# An antibody Fv against an HxlR-type helix-turn-helix protein

The target was an HTH hxlR-type domain-containing protein from Hyphomicrobiales. Its site comprised two helices, nearby strands and a proline-rich loop.

Target sequence: MARRHQDYVCGEGCPVEAALEIIGAKWKGGIVYHLLSGELRFNELRRRMPNVTARILAKALRELEADGVISRTVYPTVPPQVGYRLTAEGEGLRAAVLELHRWGSRPRKVFDIAAE

Starting antibody Fv: VH: QVQLVQSGAEVKKPGSSVKVSCKASGGTFRYVAIHWVRQAPGQGLEWMGIIFPKSGKTYYNQRFKGRVTITADESTSTAYMELSSLRSEDTAVYYCARGDLDEEDREYIDVWGQGTLVTVSS VL: DIVMTQTPLSLSVTPGQPASISCRSSQSLLDSVGDNYLHWYLQKPGQSPQLLIYEASNRFSGVPDRFSGSGSGTDFTLKISRVEAEDVGVYYCMQTRHVPLTFGQGTKLEIK

The predicted pose of the binder on its target:
Amino acid sequence: MARRHQDYVCGEGCPVEAALEIIGAKWKGGIVYHLLSGELRFNELRRRMPNVTARILAKALRELEADGVISRTVYPTVPPQVGYRLTAEGEGLRAAVLELHRWGSRPRKVFDIAAE
Amino acid sequence: QVQLVQSGAEVKKPGSSVKVSCKASGGTFRYVAIHWVRQAPGQGLEWMGIIFPKSGKTYYNQRFKGRVTITADESTSTAYMELSSLRSEDTAVYYCARGDLDEEDREYIDVWGQGTLVTVSS
Amino acid sequence: DIVMTQTPLSLSVTPGQPASISCRSSQSLLDSVGDNYLHWYLQKPGQSPQLLIYEASNRFSGVPDRFSGSGSGTDFTLKISRVEAEDVGVYYCMQTRHVPLTFGQGTKLEIK
């Protein structure tokens, strides 16, 4: 509820700002992108995102979970495993994240992570 | 800020059982695993078993040959270890310890209880 | 059972000098994604163990940067760059790769 101290009550651009507050921080759009293919474990996400530290990845995952975009499952094995998947709400970001990926895939841009 | 508070020291006779409690405070039981580890006087650490309180799943060190039963009550954030058929070599400090599973695939023990001395003597 | 062998078992160090503790496992602790399930603990006199290093090389929150861990697979090392009086105690390595979870024998660190 209190992710912001104010509601999204503003002009026509406000829904875009609301979406960017959820996925606009570094790495969050990338996490959602990788989860489009299904459930991934923490170490699977880390391997797909080698430039992010474990601490930063864990923080981003906590925030996405708090925003209702992803859900977490703990598997009680030894060693234990933690799986992440998009919620129904998070699946609503699919088209936007895919379009951001296409836009960022333009030749040789600072933000073209997949070309590396 | 998570603390694990264990029940007090006990003196037991051979052949009896002991049940040690471990209460977590300052956090939740949601994404944790609770280990039990013992340390005989002047000796090293020996892992006894683990419980995942949410599912109730347990794994045991077979060295104890089924004498150990680990349980948990998620509603009270308390885990229990019961050791039966006590022998003098079971005299040890018994620790509960928490593995935080909140973010990562891997488990490491990050919080230990204060320990509970169990003395088995005739 | 995976056997964890620590060397040395006892260490006496002048304050300010470095210390190094070795831990060897009887089987590899490396998983398929390249993570090592080896952790280091310190048990100070009269206290419960406390975590220093997790997964071979990651310093736990609040642990001074004079502590570092290295190694992979079967051979692991804990280093203290400059030993302080508060570092006295018994150091344990622990594997969490396979049940039963096992500890090394411990290395007692004392100040000269």

Binder residues carry H: for the heavy chain or L: for the light, target residues have no prefix, and numbering is sequential along each chain. All structures and binding changes were computed, not measured.

## CDR-H3 and CDR-L1

The first variant carried H:D105F in CDR-H3. The starting design could not be placed reliably on the target, so the aspartate had no assignable contacts. Computed binding stayed about level. The phenylalanine lay against F42, but the substitution was not kept.

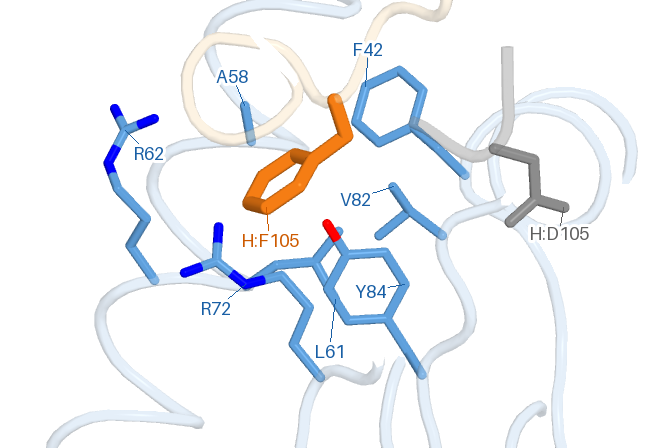
H:D105F near F42, V82 and Y84, with the old side chain overlaid in gray, the new one orange and target residues blue. Throughout, dashed lines are the polar contacts of just the one model drawn; a bond that most other predictions lack is treated as absent in the text.

In CDR-L1, L:V33Q replaced a valine whose partners were likewise unknown. The predicted effect was neutral. This variant also lacked a dependable pose, leaving no contacts to interpret.

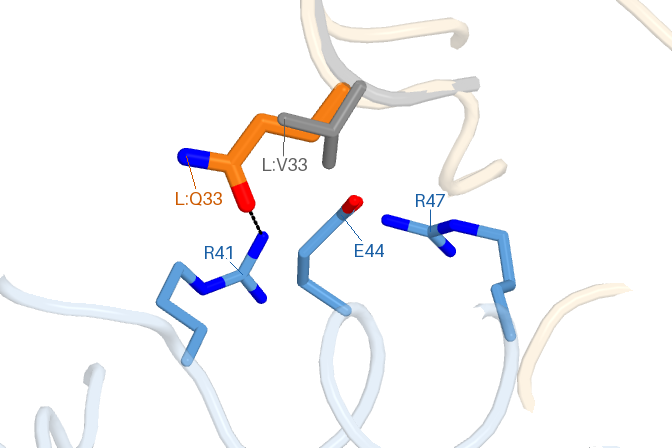
L:V33Q near R41, E44 and R47, with the old binder overlaid.

H:L101I and H:E104R together changed two CDR-H3 residues, again without known contacts. Computed binding went up sharply, and this variant became the working design. H:I101 rested on V74 and P80 and made a backbone hydrogen bond to R72, while H:R104 lay against F42 and A58. Isoleucine branches closer to the backbone than leucine and may have fitted the nonpolar patch better, though this variant alone could not apportion credit.

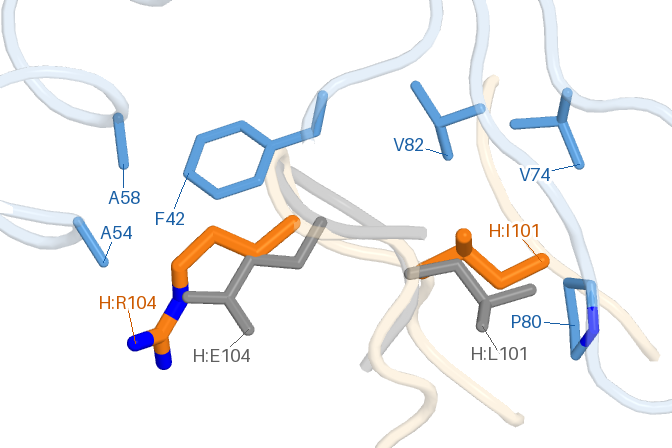
H:L101I and H:E104R with F42, A58, V74 and P80.

## The heavy chain along the strands and helices

H:D105M replaced an aspartate that now touched Q81 and V82 and hydrogen-bonded to the V82 backbone. The predicted effect was strongly negative. Methionine kept both neighbors and reached N43, but the hydrogen bond vanished, and H:F52 lost T77. Nonpolar packing apparently could not replace the polar anchor.

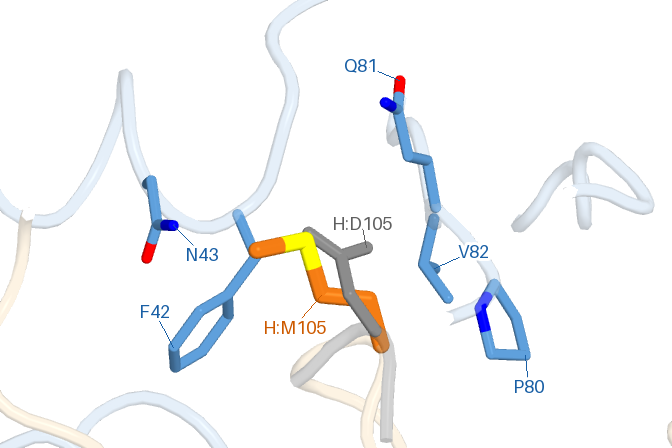
H:D105M beside N43, Q81 and V82.

The next variant combined H:E103W with L:Y37I. The glutamate had touched A58, formed a salt bridge with R62 and made a backbone hydrogen bond to Y84; the tyrosine had rested on P79. Computed binding went down steeply. Tryptophan kept the backbone bond and spread across L61, R62, E65, R72 and Y84, while isoleucine found no steady partner. Losing the R62 bridge, the P79 contact or a bridge from H:R30 to E65 could each have contributed.

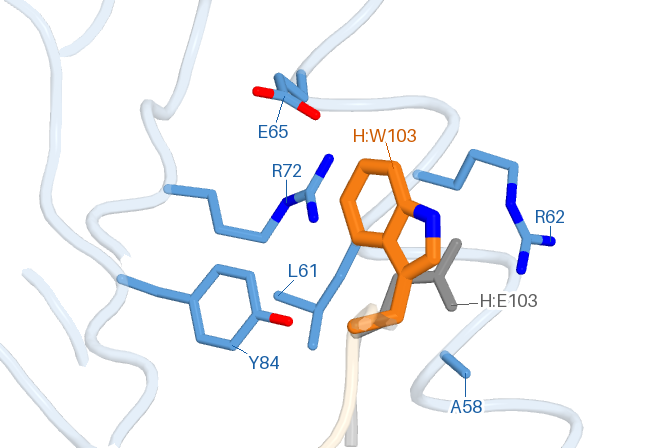
H:E103W among L61, R62, E65, R72 and Y84.

H:I101Y and H:E107M altered two residues that flanked P80, the isoleucine also contacting V74 and R72. Their joint predicted effect was negative. Both replacements still touched P80, and tyrosine retained V74, but the backbone bond to R72 disappeared, as did the CDR-H1 bonds to E65. The larger ring may have displaced the loop, although the lost charge could also have mattered.

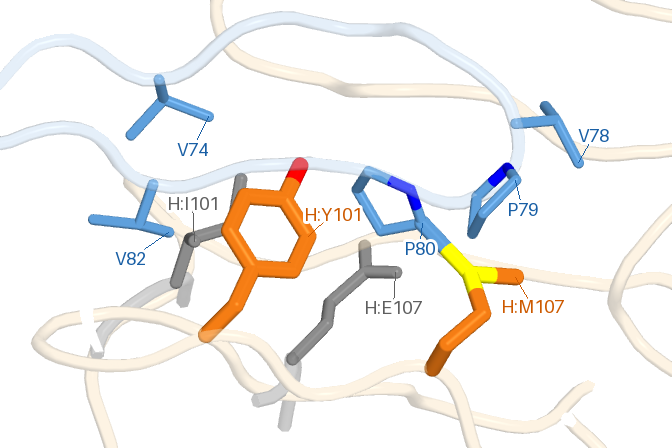
H:I101Y and H:E107M around V74, P80 and V82.

H:Y31V was paired with H:D105L. The CDR-H1 tyrosine had hydrogen-bonded to E65 and leaned on R72 and V74, while the aspartate had held the V82 backbone. Computed binding fell a long way, and no reliable pose emerged. Neither new side chain could form hydrogen bonds, a plausible cause that could not be pinned on either position.

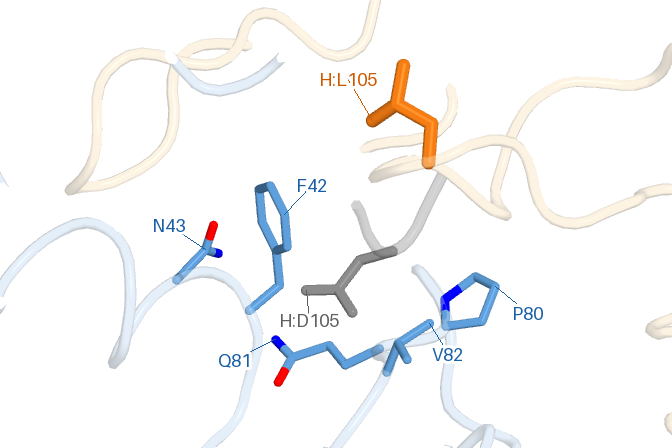
H:D105L near N43, Q81 and V82.

H:Y31K changed only that tyrosine, the neighbor of E65, R72 and V74. Computed binding went down. Lysine formed a salt bridge with E65 and touched V74, but H:R30 lost its own E65 bridge and H:F52 left V74. The new positive charge also sat close to R72, so repulsion probably played a part.

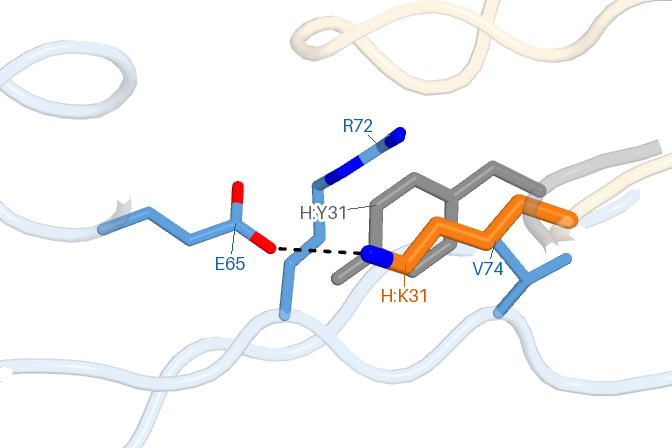
H:Y31K with E65, R72 and V74.

H:R104E restored the starting glutamate where arginine had touched F42 and A58. The predicted effect was positive, making this the working design. Glutamate lay against F42 and A54, and packing grew elsewhere: H:V32 met V74, H:F52 met V78 and H:I101 met V82. Meanwhile, CDR-H1 gave up its bonds to E65. An acid may have suited this arginine-rich site better, although H:E104 formed no salt bridge itself.

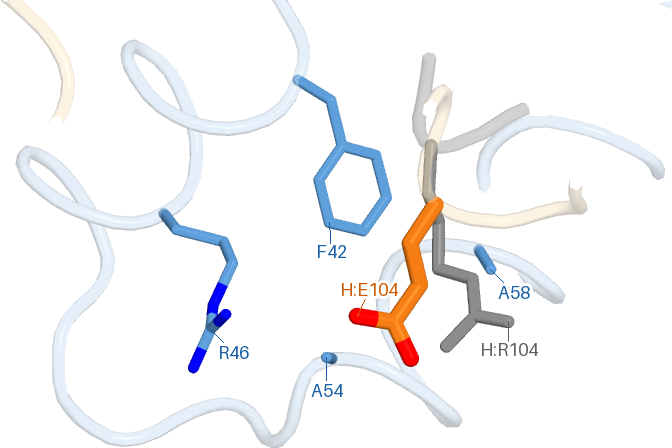
H:R104E among F42, R46, A54 and A58.

## The proline-rich loop and the surrounding arginines

In CDR-H2, H:F52V removed a ring that had covered P76, T77 and V78. Computed binding dropped sharply. The variant could not be positioned with confidence, and valine was probably too short to span this stretch of loop.

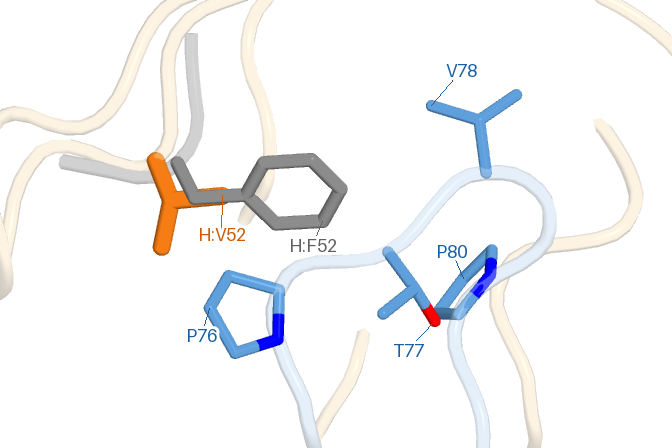
H:F52V, overlaid on the earlier pose, beside P76, T77 and V78.

L:D31N neutralized an aspartate that had formed a salt bridge with R41. This had a negative predicted effect. Asparagine made no lasting target contact, and the heavy chain lost some packing on V74, T77 and V78 while regaining its bonds to E65. Because the two side chains were similar in size, charge was the likely difference.

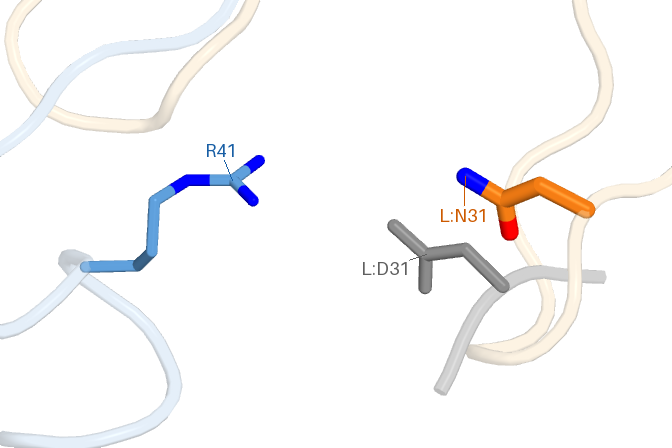
L:D31N next to R41.

H:E103W was next combined with L:V99F in CDR-L3. The glutamate had paired with R62, and the valine had touched V78. The predicted effect was heavily negative, with no trustworthy pose. Removing the salt bridge or crowding V78 might have been responsible.

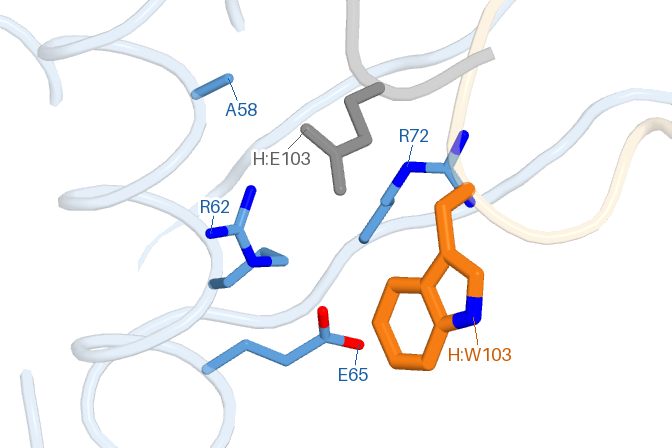
H:E103W, overlaid on the earlier pose, near A58, R62, E65 and R72.

H:E103D and H:D105Y changed two acids at once. In the working design, H:E103 paired with R62, while H:D105 now bridged to R72, hydrogen-bonded to Y84 and nestled against F42 and V82. Computed binding went far down. No dependable pose remained to show whether the shorter acid, the bulky ring or both were the cause.

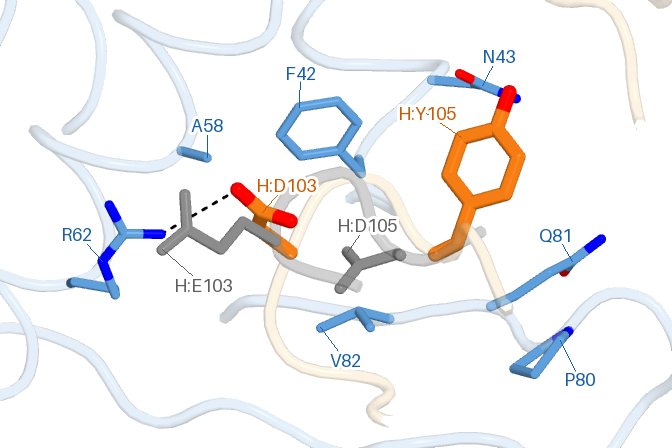
H:E103D and H:D105Y with F42, R62, Q81 and V82.

L:V33S replaced a valine lying against R41 and N43. Computed binding was essentially unchanged, and the working design stayed. Serine hydrogen-bonded to R41, perhaps offsetting the lost packing.

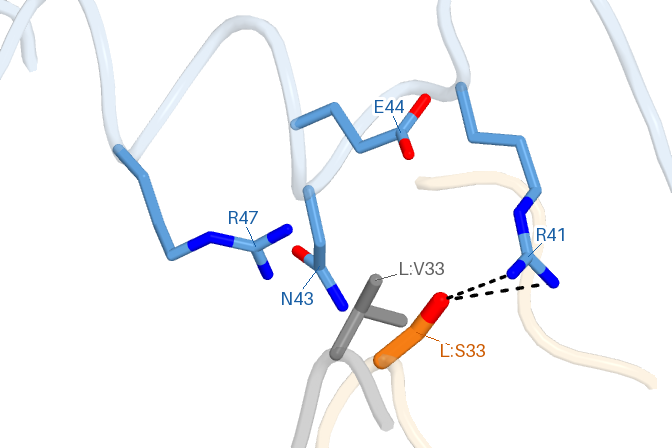
L:V33S near R41, N43, E44 and R47.

H:Y59T came with L:R97W. The tyrosine had hydrogen-bonded to the P76 backbone and covered T77 and V78, whereas the arginine had only grazed V78 and P79. A large negative predicted effect followed. Threonine merely brushed V78, although tryptophan settled on P79 and H:K57 took up a bond to the P76 backbone. Losing the tyrosine's reach was a plausible cause, but neither substitution was tested alone.

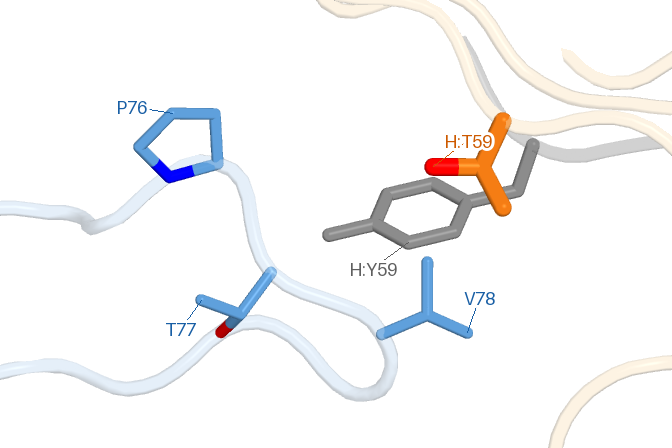
H:Y59T beside P76, T77 and V78.

H:D105W exchanged the aspartate that sat among F42, V82 and Y84 and paired with R72. Down went computed binding, by a wide margin, and the complex could not be modelled reliably. Tryptophan offered no charge for R72 and was probably too large for the space.

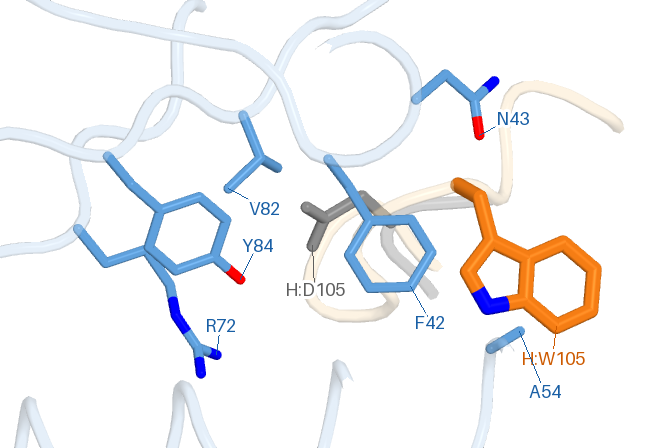
H:D105W among F42, R72, V82 and Y84.

H:F52Y added a hydroxyl to the ring over P76, T77 and V78. The predicted effect was negligible, so phenylalanine was retained. Tyrosine contacted P76, T77 and P80 and hydrogen-bonded to the T77 backbone, while H:V32 lost V74. Together with the valine variant, this suggested that the ring was what mattered.

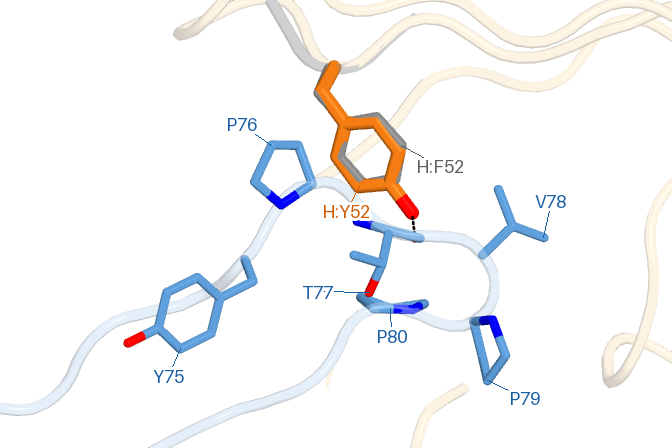
H:F52Y along the target segment from Y75 to P80.

## The interface as a whole

The best design overall differed from the start only by H:L101I, since H:E104 had been restored. That isolated the isoleucine as the source of its far higher computed binding.

Final design: VH: QVQLVQSGAEVKKPGSSVKVSCKASGGTFRYVAIHWVRQAPGQGLEWMGIIFPKSGKTYYNQRFKGRVTITADESTSTAYMELSSLRSEDTAVYYCARGDIDEEDREYIDVWGQGTLVTVSS VL: DIVMTQTPLSLSVTPGQPASISCRSSQSLLDSVGDNYLHWYLQKPGQSPQLLIYEASNRFSGVPDRFSGSGSGTDFTLKISRVEAEDVGVYYCMQTRHVPLTFGQGTKLEIK

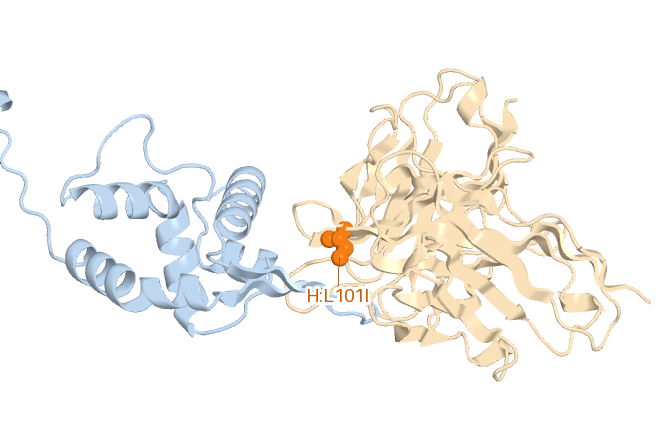
The final complex, with the target pale blue, the binder pale orange and the H:L101I side chain as orange spheres.

Within this moderately confident interface, the predictions favored nonpolar packing around the proline-rich loop. That meant isoleucine at H:101 against V74, P80 and V82, and an aromatic ring at H:52. Tyrosines at H:59 and L:37 probably helped, though they were changed only in paired substitutions.

The predictions also favored acids facing the target's arginines: H:D105 at R72, L:D31 at R41 and, on paired evidence alone, H:E103 at R62. Glutamate was preferred to arginine at H:104, while L:33 tolerated polar replacements. The changes to avoid, by these predictions, were adding positive charge at H:31 or H:104, shrinking the rings over the loop, neutralizing L:D31 and, once H:I101 was present, putting a hydrophobic or aromatic side chain at H:105.